Fitting a nanobody to a bacterial TfoX/Sxy protein

The site on this bacterial TfoX/Sxy family protein posed a problem of mixed chemistry. Its helices presented tyrosines and leucines among acidic side chains, with short strands and loops alongside. A binder had to cover the greasy parts without stranding charged or hydrogen-bonding groups away from water.

Target sequence: MAVSNTEKEYAMYVVDLMQSIGPVYSKKMFGGYGIFLDGLMFGLIANSVLYLKADKATETDFTERGLEAFSYQKQGKIFKLGYFQAPEETLDNIGEMRDWANKAYSVAIRAANPKKKK

Starting nanobody: QVQLQESGGGLVQAGGSLRLSCAASGRTDSLIALGWFRQAPGKEREFVTAISWRGSSTNYADSVKGRFTISRDNAKNTAYLQMNSLKPEDTAVYYCAGIQRTSRGGGRAEFYWGQGTQVTVSS

All structures and outcomes here were computed, with nothing measured in a lab. Residues are numbered sequentially along each chain, without an antibody numbering scheme. Each design was built on and compared with the best so far, called the reference.

1. I99V lowered predicted affinity relative to the starting nanobody. Ile99, in the binder's CDR3, had rested against the target's Tyr13, and with valine no reliable complex emerged. Valine is one carbon shorter, so it may have lacked the reach to cover the ring.

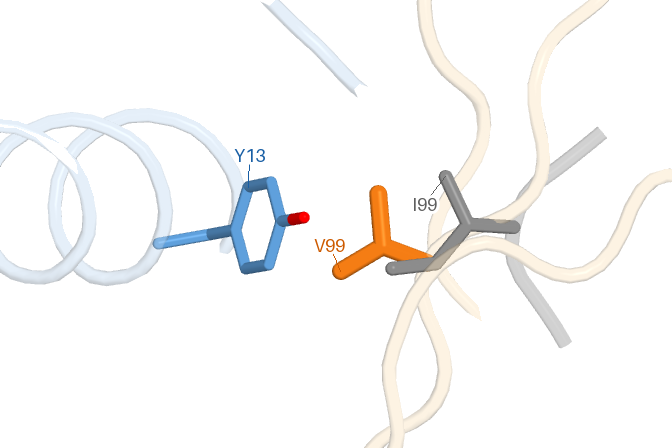
I99V beside the target's Tyr13, with the old side chain in gray, the new one in orange and target residues in blue. In every panel, a dashed line is a polar contact in that particular model; only those that persist from model to model count as bonds in the text.

2. The G107A variant was expected to bind more tightly, and it became the reference. Gly107 in CDR3 had used its backbone to hydrogen-bond with the target's Tyr10, Leu50 and Ala86. Alanine kept those bonds and added packing against Ala86 and Leu91, while the binder's Ser57 gained contact with the target's Ile94. The methyl group probably filled a small hydrophobic gap.

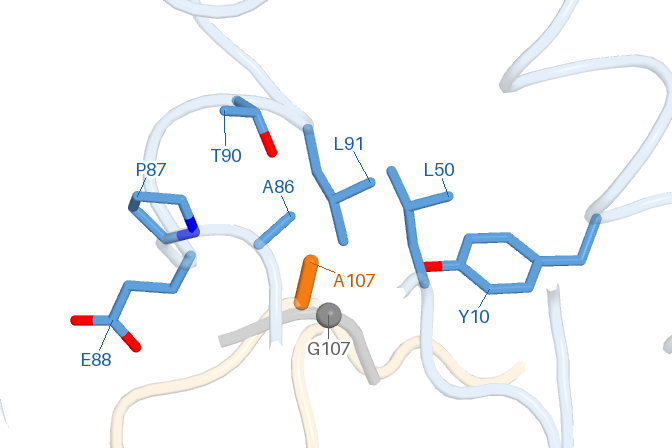
G107A among target residues including Tyr10, Leu50, Ala86 and Leu91.

3. I32L left predicted binding about where it was, so the reference stayed. Both isomers at this CDR1 position lay against the target's Leu91 and Asp92, suggesting that the position of the branch mattered little.

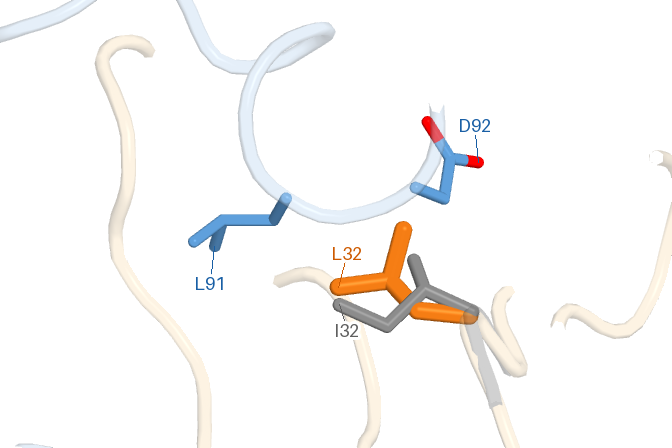
I32L with the target's Leu91 and Asp92.

4. With S52Y, the nanobody was predicted to bind more loosely. Ser52 in CDR2 had only grazed the target's Asp92, whereas tyrosine reached Tyr13, and the binder's Arg54 gained packing on Asp92. But the binder's Ile32, Asn59 and Trp113 lost their packing on Asp92, Asp16 and Val3, respectively. Accommodating the ring may have shifted the nanobody at the expense of existing contacts.

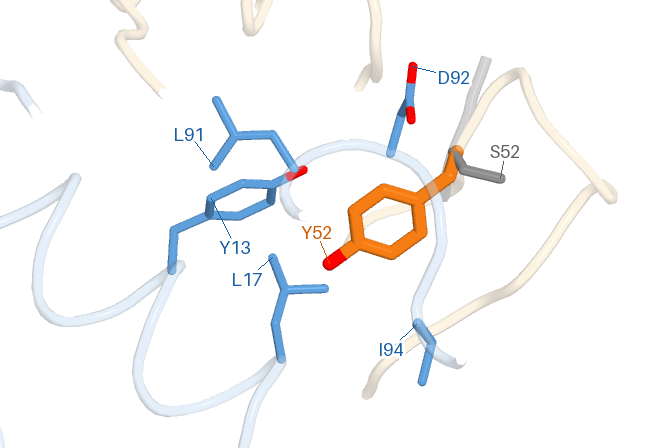
S52Y among the target's Tyr13, Leu17, Leu91, Asp92 and Ile94.

5. R54N had little effect on the modelled interaction and was not kept. Arg54 in CDR2 had formed a salt bridge with the target's Asp92, and asparagine hydrogen-bonded to that residue's backbone instead. The positive charge seemed dispensable, at least with another polar contact in its place.

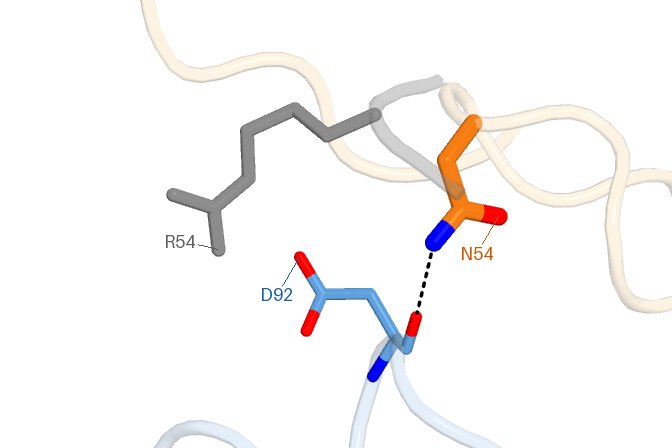
R54N next to the target's Asp92.

6. In the model, I32F/I99V/A107R sharply lowered affinity. The original residues had contacted the target's Leu91 and Asp92, Tyr13, and the patch around Ala86, respectively, but the variant had no dependable binding geometry. I99V had already hurt alone, and arginine seemed too large for the methyl's niche, though no single substitution could be blamed.

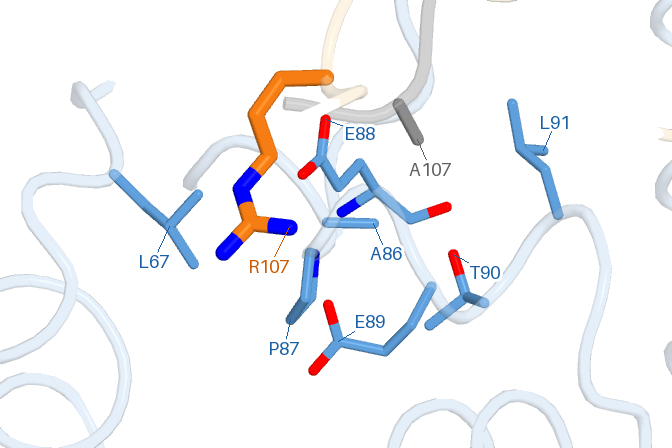
A107R laid onto the earlier design's pose, near target residues including Leu67, Ala86, Glu88 and Leu91.

7. Computed affinity fell with R108V. Arg108 in CDR3 had packed against the target's Val49 and hydrogen-bonded to the backbone of Asn47, and valine kept only the packing. The binder's Ala107 gained contact with Leu50, but its Ser57 and Trp113 lost theirs with Ile94 and Val3. Arginine's long chain and polar tip apparently suited this spot better than a short hydrophobic group.

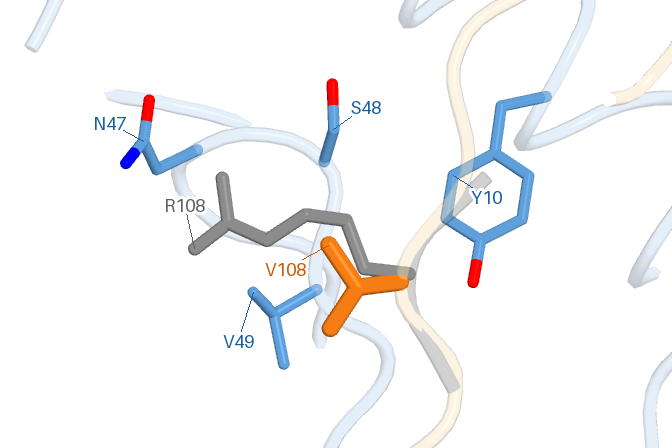
R108V with the target's Tyr10, Asn47, Ser48 and Val49.

8. The A33M/A107I/R108I variant was expected to bind far less tightly. Ala33 in CDR1 had sat against the target's Tyr13, while Ala107 and Arg108 had held CDR3 to the strands and neighboring loops. The model could not place the variant with confidence. Crowding at 107 and the loss of arginine's hydrogen bond were plausible causes, but the three effects could not be separated.

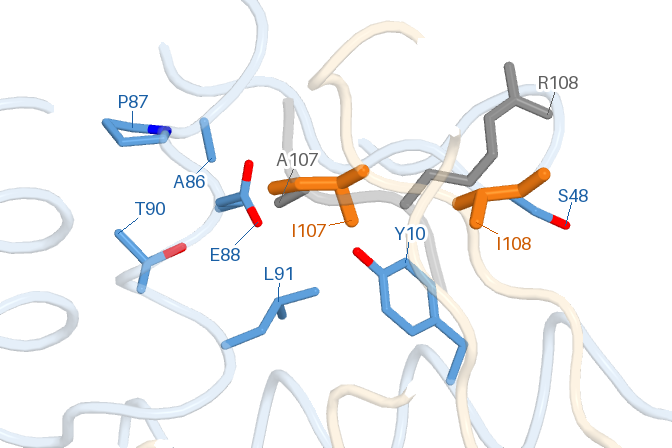
A107I and R108I near target residues including Tyr10, Ser48, Ala86 and Leu91.

9. A107M cut predicted binding severely. Alanine had tucked against the target's Ala86 and Leu91, and methionine gave no trustworthy complex. Because methionine is both hydrophobic and flexible, this pointed to a shortage of space: a long side chain would probably push the backbone away from its hydrogen-bond partners.

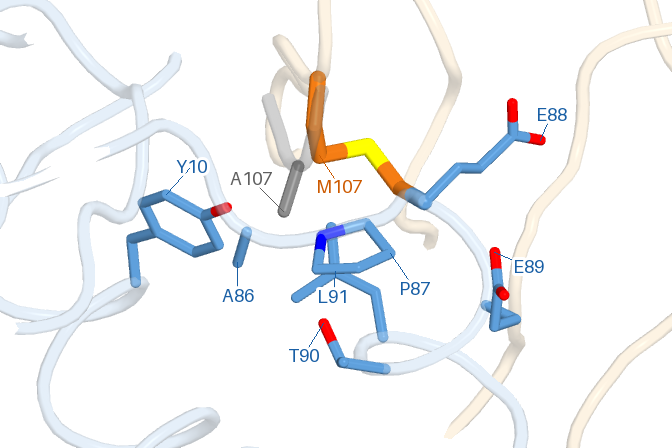
A107M among target residues including Tyr10, Ala86, Thr90 and Leu91.

10. With A107D, the nanobody was predicted to bind much more loosely, and its placement became uncertain. Aspartate put a carboxylate where a methyl had met the target's Ala86 and Leu91. Beyond the extra bulk, burying a negative charge on nonpolar surface, close to the target's Glu88, would probably be costly.

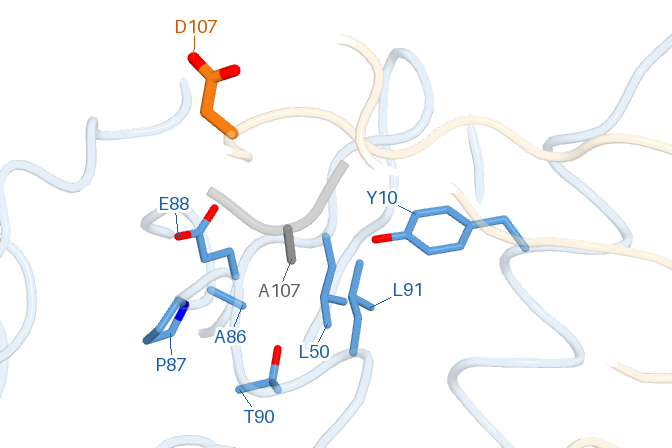
A107D laid onto the earlier design's pose, near target residues including Leu50, Ala86, Glu88 and Leu91.

11. A107T weakened the modelled interaction, though less drastically than methionine or aspartate had. Again no convincing complex formed, so the fate of alanine's backbone bonds and packing was unclear. Even a small branched side chain appeared to exceed the room beside the target's Ala86 and Leu91.

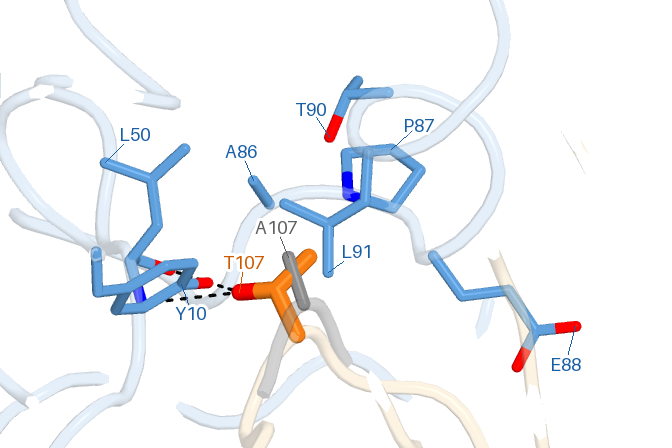
A107T among target residues including Tyr10, Leu50, Ala86 and Leu91.

12. In the model, S52A made little difference to affinity, and the G107A design remained the reference. Alanine, like serine, only brushed the target's Asp92. Taken with the tyrosine result, this suggested that the binder's position 52 favored a small residue but had no need for a hydroxyl.

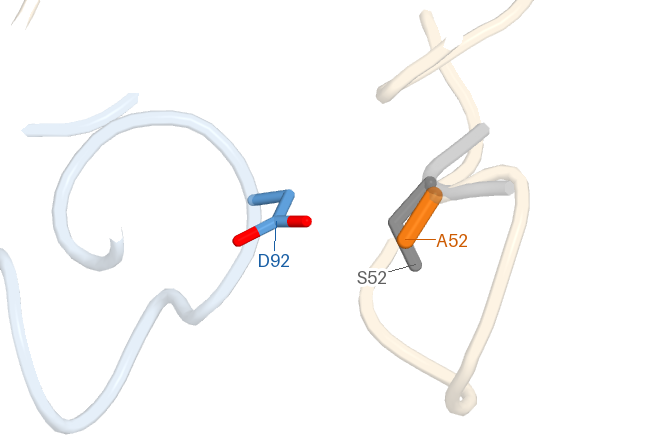
S52A beside the target's Asp92.

13. Predicted affinity dropped steeply with A33D/S103V/A107I, and no reliable binding arrangement was found. The substitutions put a charge where Ala33 had met the target's Tyr13, replaced a CDR3 serine that skimmed Glu88, and enlarged the side chain facing Ala86 and Leu91. The last fitted the pattern of crowding at 107, although the others could have contributed.

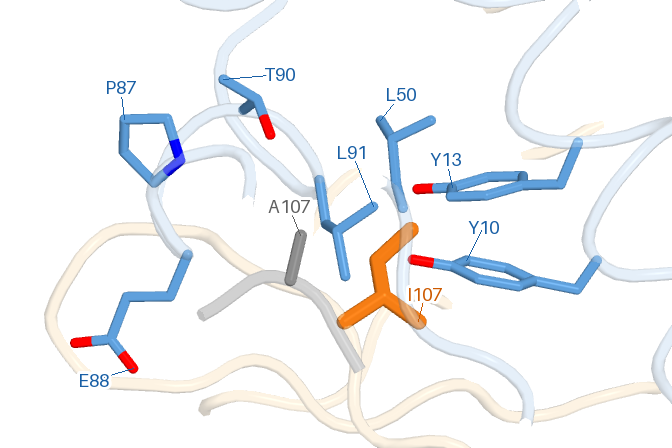
A107I laid onto the earlier design's pose, near target residues including Tyr10, Tyr13, Leu50 and Leu91.

14. The A109S variant was expected to bind far less tightly. Ala109 in CDR3 had made only glancing contact with the target's Tyr10, Ser48 and Leu91, yet serine left the model without a credible complex. Those light contacts did not explain so large an effect. One possibility was that the hydroxyl sat in a sheltered spot without a partner.

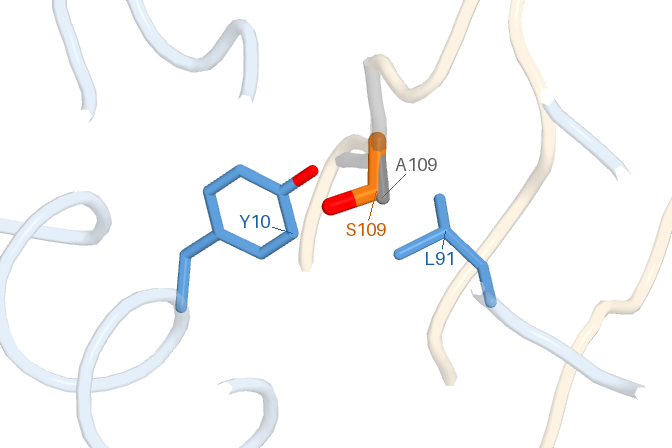
A109S with the target's Tyr10 and Leu91.

15. G106V boosted predicted binding greatly, and this design, still carrying G107A, became the reference. Gly106 in CDR3 had lain loosely along the target's Leu67 and the stretch from Gln85 to Glu88. Valine packed against Gln85, and the binder's neighboring Gly105 gained a backbone hydrogen bond to Glu88, although its Asn59 lost packing on Asp16. Besides covering more surface, valine may have steadied a flexible run of glycines in a shape that suited the target.

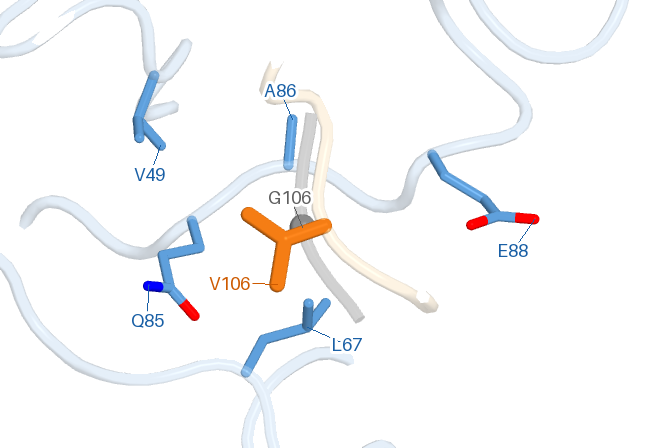
G106V among the target's Val49, Leu67, Gln85, Ala86 and Glu88.

16. With A33V/I99L/T102L, the nanobody was predicted to bind more tightly, and all three substitutions were kept. Ala33 had only grazed Tyr13 in the reference, whereas valine packed against both Tyr13 and Asp92 of the target. Leu99 extended isoleucine's Tyr13 contact to Tyr10 and Leu91. Leu102 in CDR3 lightly met Ser48, where threonine had made no steady contact. Elsewhere, the binder's Phe47 gained packing on Tyr13, and its Ser57 and Glu110 hydrogen-bonded to the Asp92 backbone and Ser48, respectively. Fuller coverage of the tyrosines was a plausible explanation, but no substitution was tested separately.

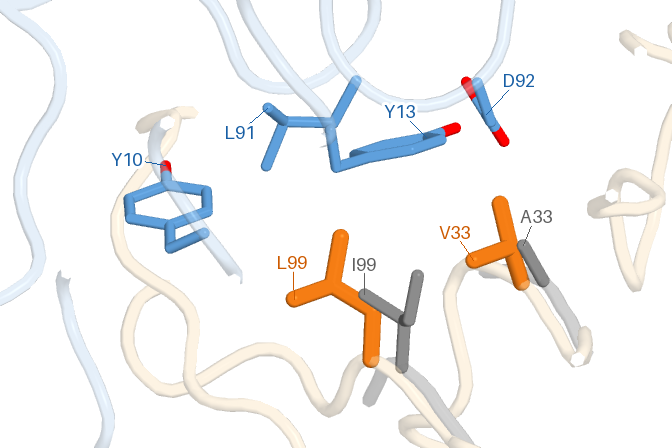
I99L and A33V with the target's Tyr10, Tyr13, Leu91 and Asp92.

The best design overall was A33V/I99L/T102L/G106V/G107A. It had a confidently modelled interface and was predicted to bind far better than the starting nanobody.

Final sequence: QVQLQESGGGLVQAGGSLRLSCAASGRTDSLIVLGWFRQAPGKEREFVTAISWRGSSTNYADSVKGRFTISRDNAKNTAYLQMNSLKPEDTAVYYCAGLQRLSRGVARAEFYWGQGTQVTVSS

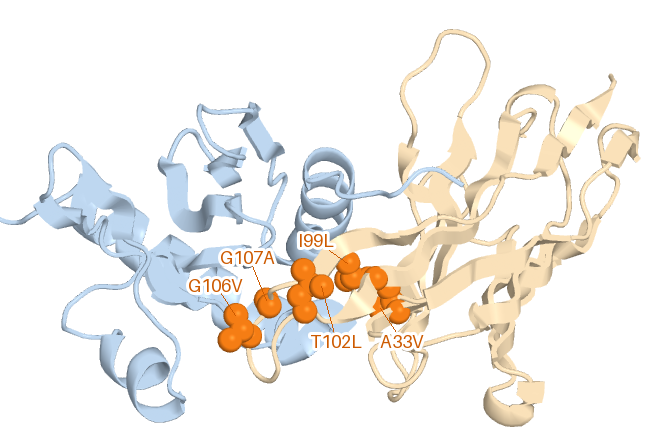
The whole final complex, with the target in pale blue, the binder in pale orange and side chains that differ from the start as orange spheres.

The predictions favored a closely fitted CDR3, whose backbone at Gly105, Ala107 and Ala109 hydrogen-bonded to the target's Glu88, Tyr10, Leu50, Ala86 and Ser48. Along this stretch they preferred valine at 106 against Gln85, just a methyl at 107, arginine over valine at 108, and alanine over serine at 109.

They also favored nonpolar cover for the target's Tyr10, Tyr13 and Leu91, supplied in the best design by Ile32, Val33, Phe47, Leu99 and Phe111. The binder's Phe37 and Trp113 lay against Glu9, while its Glu44 and Arg101 paired with Lys8 and Glu88, though these four were never varied. There was some freedom at binder positions 32 (isoleucine or leucine), 52 (serine or alanine) and 54 (arginine or asparagine). On this computed evidence, the main things to avoid were anything larger than alanine at 107, a hydroxyl at 109, shortening 99 or 108 to valine, and a bulky ring at 52.